# Binding a charged, shallow face of a clostridial GGDEF domain

A surface covered in charged and polar side chains is awkward to bind. Each group that a binder covers must give up its water, and the cost is recovered only if it finds a suitable partner. The site here, on a GGDEF domain-containing protein from Clostridium, mixed acids, bases and tyrosines across helices, strands and loops. The binder was an 88-residue miniprotein that presented mainly β-strands to it. All structures and binding effects described here were computed, and none was measured.

Target sequence: SYTKLKKLRVQNQKDGLTKSYNRFYFNELYERFISEDTNFSIIMIDIDNFKSLNDTYGHQFGDTVLIKVCNTISKIIDKDSRLCRYGGEEFVVVSSNKSRQELEEISEKIRVEVEKIAFQQNVKVTLSIGVAMSYDNKEDTLNVADKNLYTAKTTGKNKVVFEN

Starting binder: MKFKKVYKLTEKQLRAIAEKLAEGAGISLDEALEVVEESAESEEPYMEVFLGDDGILLVEIEYENYLLKMFITEEANVKDAKVSKFDQ

The two are predicted to dock like this:
């Protein structure tokens, strides 16, 4: 019974399409960092113009984009990080033990490497990214990352915003 | 930037949220209003609202297998809204 419940929790922690962690896993981890007073960081990632990609090239192409973006991010992050699919076209990387400079480097590398992905018909895919550290107020960290992502999306897209 | 949790929304804010949920989830406005009002009164369906120092509300609702994220002003002007659907 306990073993079966543990397996169900593990199965419920992964996104079926991308095989990243899912939003449920992210929420559990986020709450744990806050409750344990552990420092962490959030990189919130959104695929620019994803609805347009689906509308123009079909849902199967959109799925391909999600998979390739996820795989690219996975190759860049290390074991101190977890990649979660937060929404339909949103990913979140939650990390421990990262400096501001490391987060700047990781997030910019993610943006650059996704922009380099070769898709059929020369389709260009870019990311908007918002970053935050848990430094002063752990409970606000996700909100700060979301606000930075919003700023990235509304000031040109295809950029990283990392403001307090 | 600092945020404070918001527990009471105006009628205009509730309607703006419900309109985006209805559009994205493919349900009627009446159904969406019922969902949003119930979420504001309980934790199921799940809704959180935060007001930032810049006067912008961040709204997040989980409804069935949909996730709505919105940025709206205190006057209920929608700055950004996205509804995502998750496969099981």
């Amino acid at each position: 019974s306990y073993t079966k419940l543990k397996k169900l929790r593990v199965q419920n922690q992964k996104d079926g399409l991308t095989k990243s962690y899912n939003r449920f896993y992210f929420n559990e981890l986020y709450e744990r960092f806050i409750s344990e007073d552990t420092n962490f960081s959030i990189i919130m990632i959104d695929i620019d113009n994803f609805k347009s990609l689906n509308d123009t090239y079909g849902h199967q192409f959109g799925d391909t984009v999600l998979i390739k973006v996820c795989n690219t991010i996975s190759k860049i992050i290390d074991k101190d990080s977890r990649l979660c699919r937060y929404g339909g076209e949103e990913f979140v990387v939650v990390s421990s033990n990262k400096s501001r400079q490391e987060l700047e480097e990781i997030s910019e590398k993610i943006r650059v490497e996704v922009e380099k992905i070769a898709f059929q018909q020369n389709v260009k895919v870019t990311l908007s990214i918002g970053v935050a550290m848990s430094y002063d107020n752990k409970e606000d960290t996700l909100n700060v990352a979301d606000k930075n992502l919003y700023t990235a999306k509304t000031t040109g897209k295809n950029k990283v915003v990392f403001e307090n | 930037m600092k945020f404070k949790k918001v527990y009471k929304l105006t009628e205009k804010q509730l309607r703006a949220i419900a309109e985006k949920l209805a559009e994205g989830a493919g349900i009627s406005l009446d159904e969406a209003l019922e969902v949003v009002e119930e979420s504001a009164e309980s934790e199921e369906p799940y809704m959180e609202v935060f007001l930032g120092d810049d006067g912008i509300l961040l709204v997040e609702i989980e409804y069935e297998n949909y996730l709505l994220k919105m940025f709206i002003t205190e006057e209920a002007n929608v700055k950004d809204a996205k509804v995502s659907k998750f496969d099981q």

Each mutant was compared with the parent sequence, meaning the best design up to that point. All replacements were in the binder.

## 1. Phe3→Met/Phe71→Leu

Phe3, on the first strand, lay against the target's Asp140, Asn143 and Val144, and its backbone hydrogen-bonded to Asp140. Phe71, on the fourth, covered target Asp146, Lys147 and Tyr150. The modelled interface deteriorated severely, leaving no reliable binding arrangement to inspect. Both replacements kept hydrophobic character, so the flat rings probably mattered, though their contributions could not be separated.

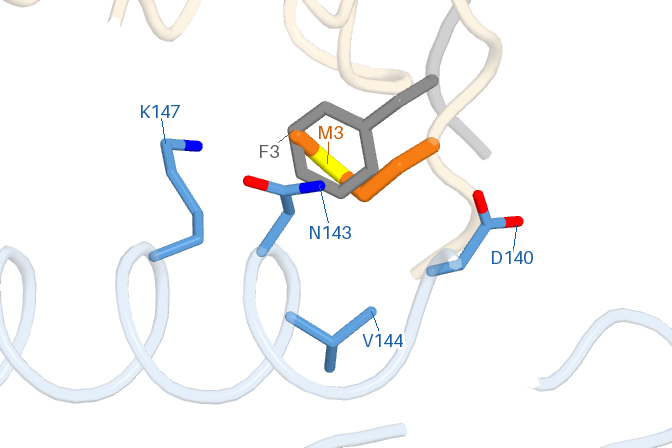
Phe3→Met beside target Asp140, Asn143, Val144 and Lys147, with the old side chain gray, the new one orange and target residues blue. Throughout, dashed lines are the polar contacts of just the one model drawn; the discussion ignores those that don't recur across predictions.

## 2. Phe50→Tyr/Phe71→Val

Phe50, on the second strand, rested on target Asn143, while Phe71 spanned Asp146, Lys147 and Tyr150. This mutant scored far below the parent sequence, and again could not be placed with confidence. Loss of Phe71 was common to both mutants so far, and a short, branched valine seemed unlikely to cover the same area.

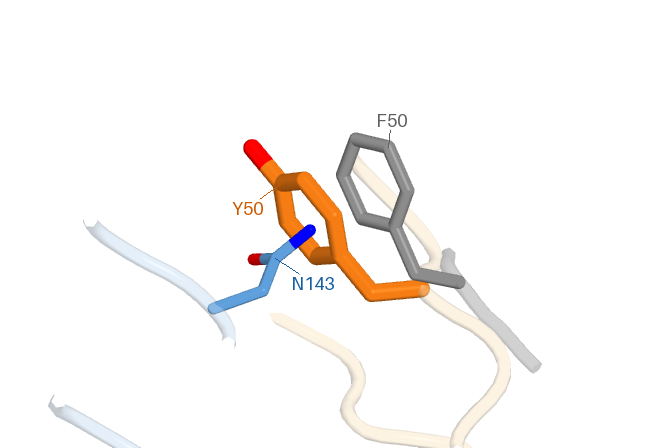
Phe50→Tyr near target Asn143, with the mutant laid onto the earlier design's pose.

## 3. Glu60→Arg

Glu60, on the third strand, formed a salt bridge with target Arg23 and both touched and hydrogen-bonded to target Tyr86. Reversing its charge made predicted affinity much higher, and Arg60 was carried forward.

The arginine kept a hydrogen bond to Tyr86 and reached the target's helical surface, lying against Leu142, hydrogen-bonding to Asn143 and pairing with Asp146. Binder Lys69 shifted its packing from target Glu90 to Asp146. The likely advantage was a long side chain whose guanidinium could serve several partners at once, while binder Glu62 still paired with Arg23.

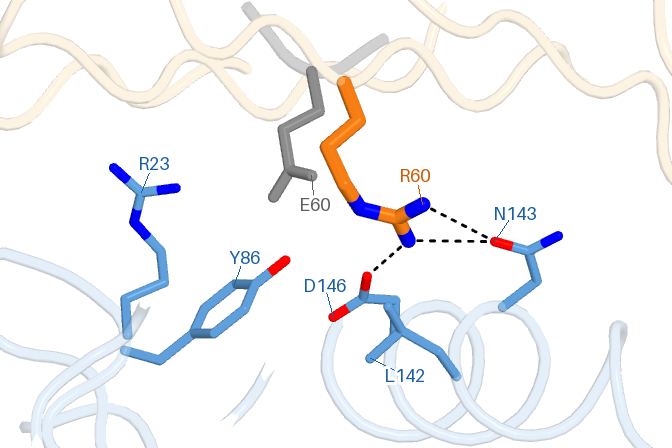
Glu60→Arg among target Arg23, Tyr86, Leu142, Asn143 and Asp146.

## 4. Leu67→Tyr

Leu67, on the fourth strand, sat against target Arg23 and Tyr86. The replacement was predicted to be harmless but brought no clear gain, and it was not kept. Tyrosine preserved that packing and added a hydrogen bond to Tyr86, which may only have repaid the cost of shedding water.

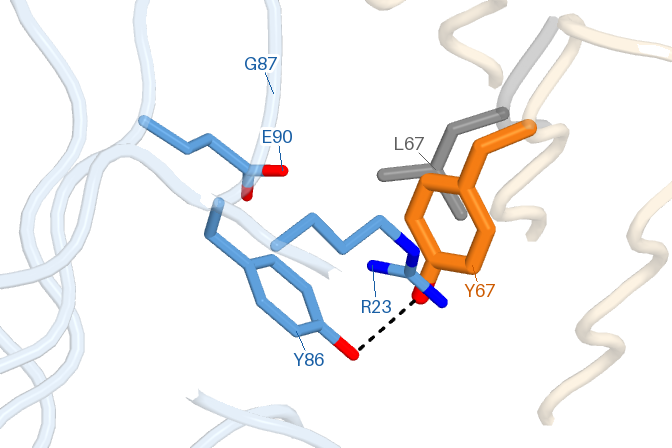
Leu67→Tyr beside target Arg23, Tyr86, Gly87 and Glu90.

## 5. Asp54→Asn/Lys79→His

Asp54, in a loop, made a salt bridge with target Lys147, and Lys79, on the fifth strand, leaned on target Tyr150. The mutant was a poorer predicted binder. Asn54 only grazed Lys147, whereas His79 stayed on Tyr150 and hydrogen-bonded to it. Binder Ser84 also lost its hydrogen bond to the backbone of target Gly88. The missing charge pair was the most plausible cause, although neither replacement was tested alone.

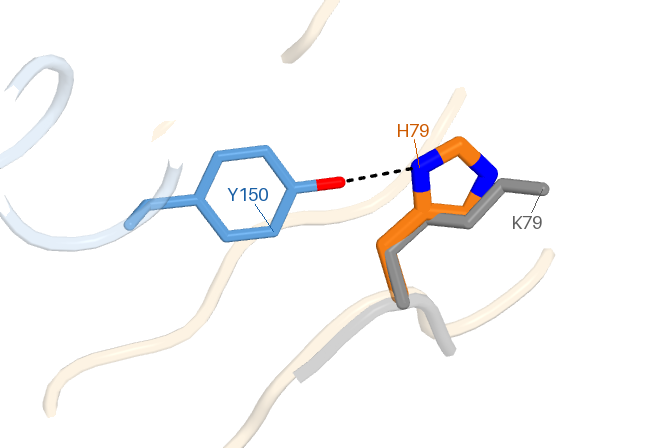
Lys79→His next to target Tyr150.

## 6. Val59→Ile/Leu67→Tyr

Val59, on the third strand, had no persistent target contact, and Leu67 touched target Arg23 and Tyr86. Predicted affinity was essentially unchanged. Ile59 likewise stayed clear of the target, and Tyr67 again added its hydrogen bond to Tyr86 without evident benefit.

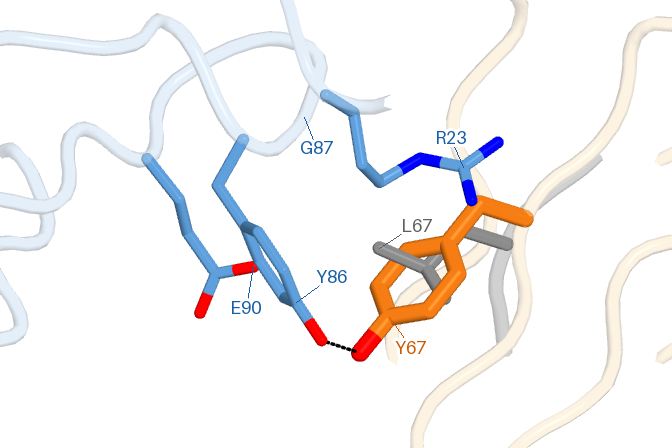
Leu67→Tyr with target Arg23, Tyr86, Gly87 and Glu90.

## 7. Leu67→Ile

Here the leucine against target Arg23 and Tyr86 was exchanged for its β-branched isomer. The mutant scored level with the parent sequence. Ile67 retained Arg23 but no longer packed against Tyr86, and the binder's Ser84 hydrogen bond disappeared. Neither lost contact therefore seemed essential.

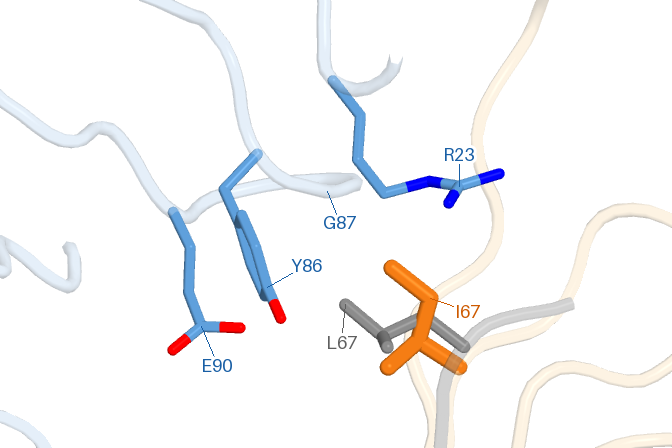
Leu67→Ile near target Arg23, Tyr86, Gly87 and Glu90.

## 8. Ile56→Phe/Lys69→Tyr

Ile56, on the third strand, just brushed target Lys147. Lys69, on the fourth, bridged the carboxylates of target Glu90 and Asp146. The pair of replacements was predicted to be very harmful, and no dependable complex emerged. A neutral ring in place of lysine would leave those acids less well compensated, a likely penalty, but crowding by Phe56 could also have contributed.

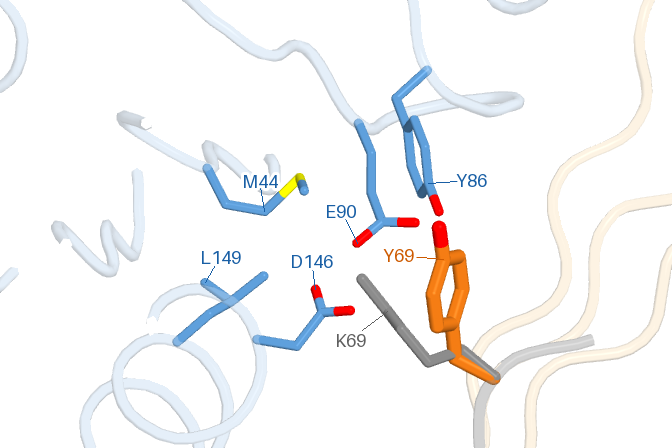
Lys69→Tyr among target Met44, Tyr86, Glu90, Asp146 and Leu149, with the mutant laid onto the earlier design's pose.

## 9. Leu67→Tyr/Lys79→Leu

Leu67 contacted target Arg23 and Tyr86, and Lys79 lay along target Tyr150. The modelled interface neither improved nor deteriorated. Tyr67 behaved as before, and Leu79 took over the packing on Tyr150. Position 79 apparently supplied hydrocarbon surface and needed no charge, which added to the suspicion on Asn54 in mutant 5.

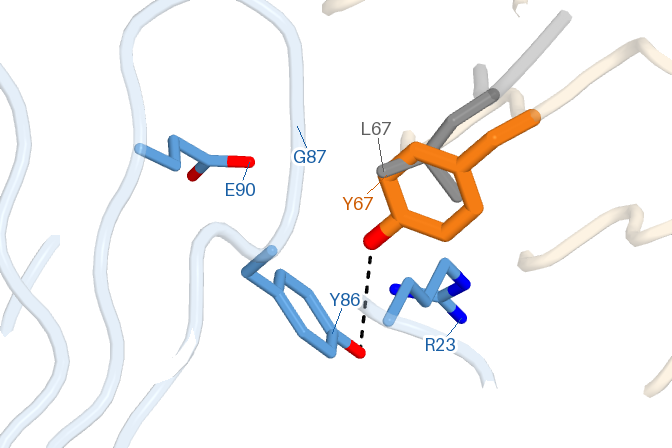
Leu67→Tyr facing target Arg23, Tyr86, Gly87 and Glu90.

## 10. Phe50→Tyr

The ring resting on target Asn143 now gained a hydroxyl with no accompanying replacement. This was predicted to be harmless. Tyr50 held the same contact, although the binder's Ser84 hydrogen bond was absent. That pointed to Val71 as the main problem in mutant 2, with the caveat that the parent sequence had since acquired Arg60.

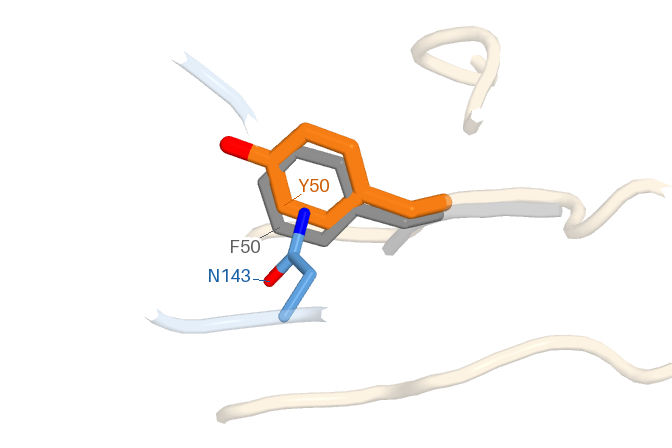
Phe50→Tyr against target Asn143.

## 11. Glu62→Phe/Gln88→Asn

Glu62, on the third strand, paired with target Arg23 and hydrogen-bonded to target Asn27. The C-terminal Gln88 had only glancing contact with target Asn12 and Gly16. Predicted affinity stayed about the same. Phe62 lay against Arg23, Asn88 made no lasting contact, and binder Met1 came off target Lys147. Aromatic rings pack well against arginine, which may have offset the lost polar interactions.

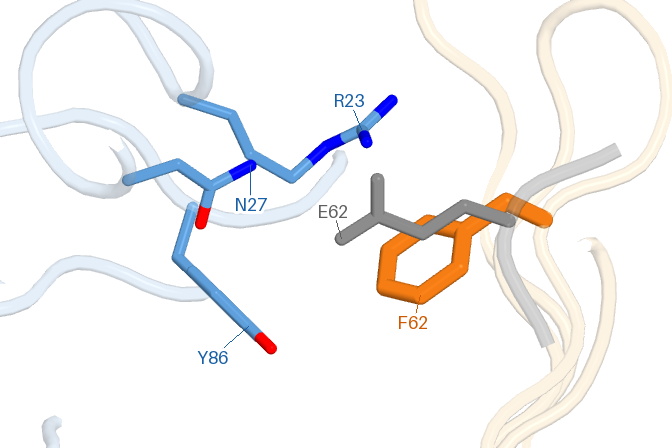
Glu62→Phe beside target Arg23, Asn27 and Tyr86.

## 12. Lys2→His

Lys2, in the N-terminal loop, scarcely reached target Asp140. The mutant was neither a better nor a poorer predicted binder. His2 skimmed Asn137 and Asp140, and the binder's Ser84 hydrogen bond dropped out again. This side chain was probably too peripheral to matter much.

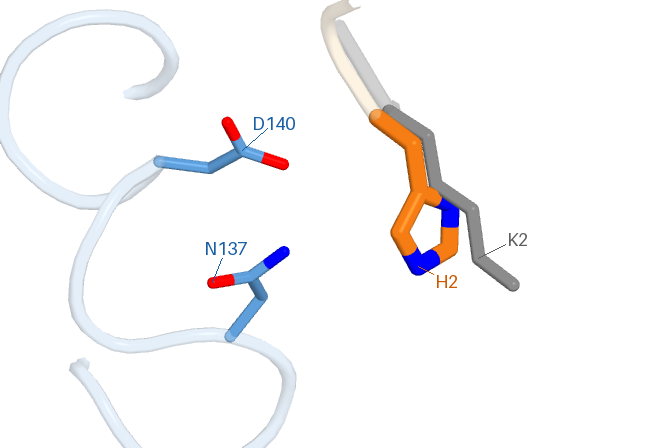
Lys2→His near target Asn137 and Asp140.

## 13. Leu58→Ser

Leu58, on the third strand, was in contact with target Asn143. With serine there, the modelled interface deteriorated. Ser58 had no steady hold on the target, binder Lys69 moved its packing from Asp146 back to Glu90, and binder Lys79 left Tyr150. Leucine's bulk probably both covered Asn143 and helped to seat the sheet against the helix.

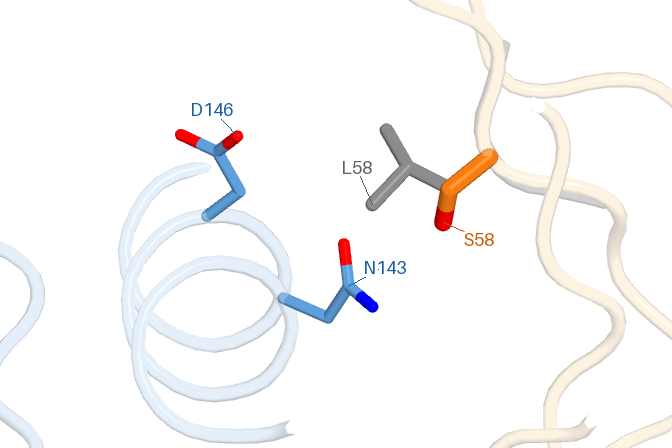
Leu58→Ser opposite target Asn143 and Asp146.

## 14. Phe3→Leu/Glu62→Ser

Phe3 covered target Asp140, Asn143 and Val144, while Glu62 engaged target Arg23 and Asn27. Predicted affinity was much lower. Leu3 kept Asn143 and Val144 but exchanged Asp140 for Lys147, and the backbone of binder Ile56 gained a hydrogen bond to Lys147. Ser62 offered only a hydrogen bond to Arg23.

Since mutant 11 had managed without Glu62, losing the Phe3 ring was a reasonable suspect. Serine, however, had neither glutamate's charge nor phenylalanine's surface, so both replacements may have contributed.

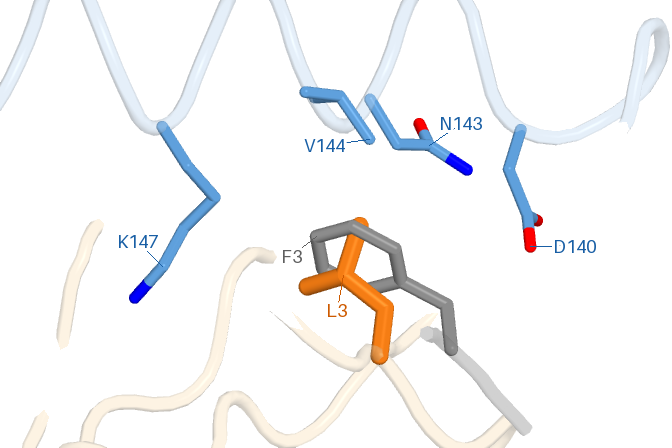
Phe3→Leu among target Asp140, Asn143, Val144 and Lys147.

## 15. Phe86→Met

The binder's Phe86, in its C-terminal loop, leaned against target Arg23. The mutant scored about the same as the parent sequence. Methionine maintained the contact, suggesting that a flexible nonpolar chain served as well as a ring at this edge of the site.

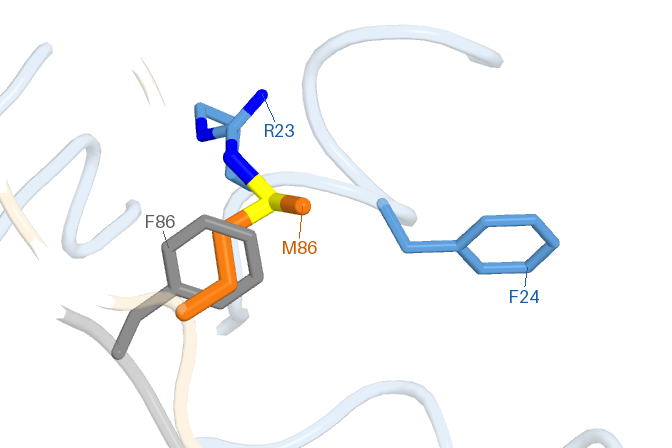
Phe86→Met beside target Arg23 and Phe24.

## 16. Phe71→Tyr

Phe71 lay across target Asp146, Lys147 and Tyr150. Adding a hydroxyl was predicted to be harmful. Tyr71 hydrogen-bonded to the backbone of Asp146 and still touched Tyr150, but no longer packed against Asp146 or Lys147. The hydroxyl presumably displaced the ring from a close fit. Together with the leucine and valine mutants, this suggested a position that wanted phenylalanine's particular shape.

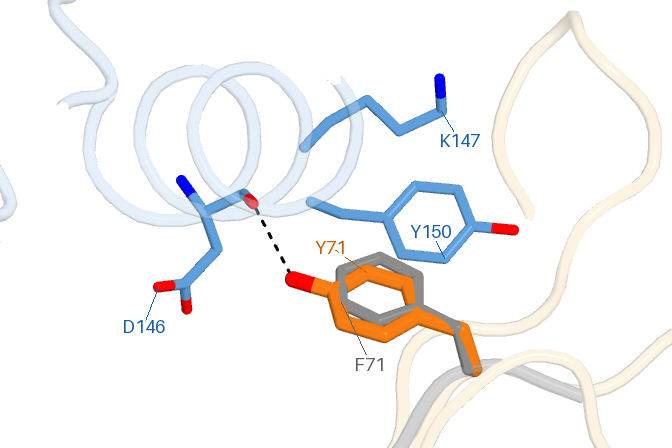
Phe71→Tyr against target Asp146, Lys147 and Tyr150.

## 17. Glu48→Gly/Leu67→Tyr

Glu48, in a loop, made no regular target contact, and Leu67 sat on target Arg23 and Tyr86. The modelled interface improved, and both replacements were carried forward.

Gly48 made no contact either, and Tyr67 kept the existing packing, this time without a hydrogen bond to Tyr86. The new contacts appeared earlier in the loop, where binder Pro45 settled against target Tyr30 and Glu31, although binder Glu44 came close to the like charge of Glu31. Glycine may have let the loop bend toward that helix. Because Tyr67 alone had been neutral, the gain probably required Gly48, but whether it needed both was not tested.

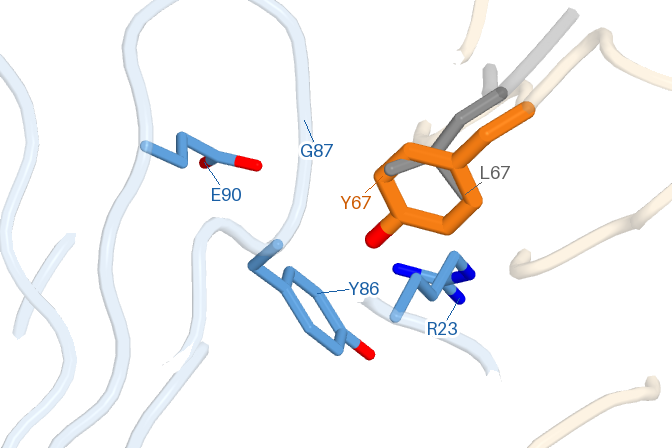
Leu67→Tyr alongside target Arg23, Tyr86, Gly87 and Glu90.

## What the target wants

The best design carried Glu48→Gly/Glu60→Arg/Leu67→Tyr and was a far better predicted binder than the starting sequence.

Final binder: MKFKKVYKLTEKQLRAIAEKLAEGAGISLDEALEVVEESAESEEPYMGVFLGDDGILLVRIEYENYYLKMFITEEANVKDAKVSKFDQ

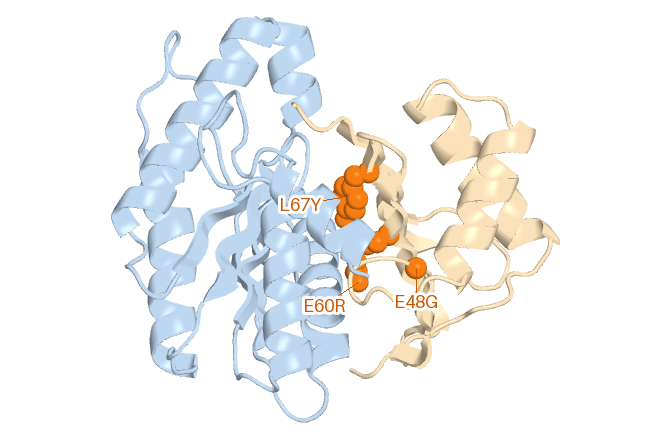
The final complex, with the target pale blue, the binder pale orange and side chains that differ from the start shown as orange spheres.

The predictions favored close nonpolar cover of the target surface from Asp140 to Tyr150, supplied by binder Phe3, Leu58 and Phe71, with either phenylalanine or tyrosine at position 50. Beside this cover they favored matched charges. Arg60, which reached target Asp146 and Asn143, was the clearest single gain. Lys69 between target Glu90 and Asp146, and Asp54 opposite target Lys147, also looked worth keeping, though that evidence came from double replacements. Binder Asp80 and Lys82 formed further salt bridges but were never varied.

Around target Arg23 the models were more permissive, accepting glutamate or phenylalanine at binder position 62, leucine, isoleucine or tyrosine at 67, and phenylalanine or methionine at 86. Lysine or leucine served at 79. Gly48, together with Tyr67, was favored and accompanied new loop contacts with target Tyr30 and Glu31.

The predictions argued against shrinking the side chains at 3 and 58, altering the ring at 71, or neutralizing the charges at 54 and 69. They gave no reason to add a hydroxyl merely for a hydrogen bond, particularly at the expense of good packing.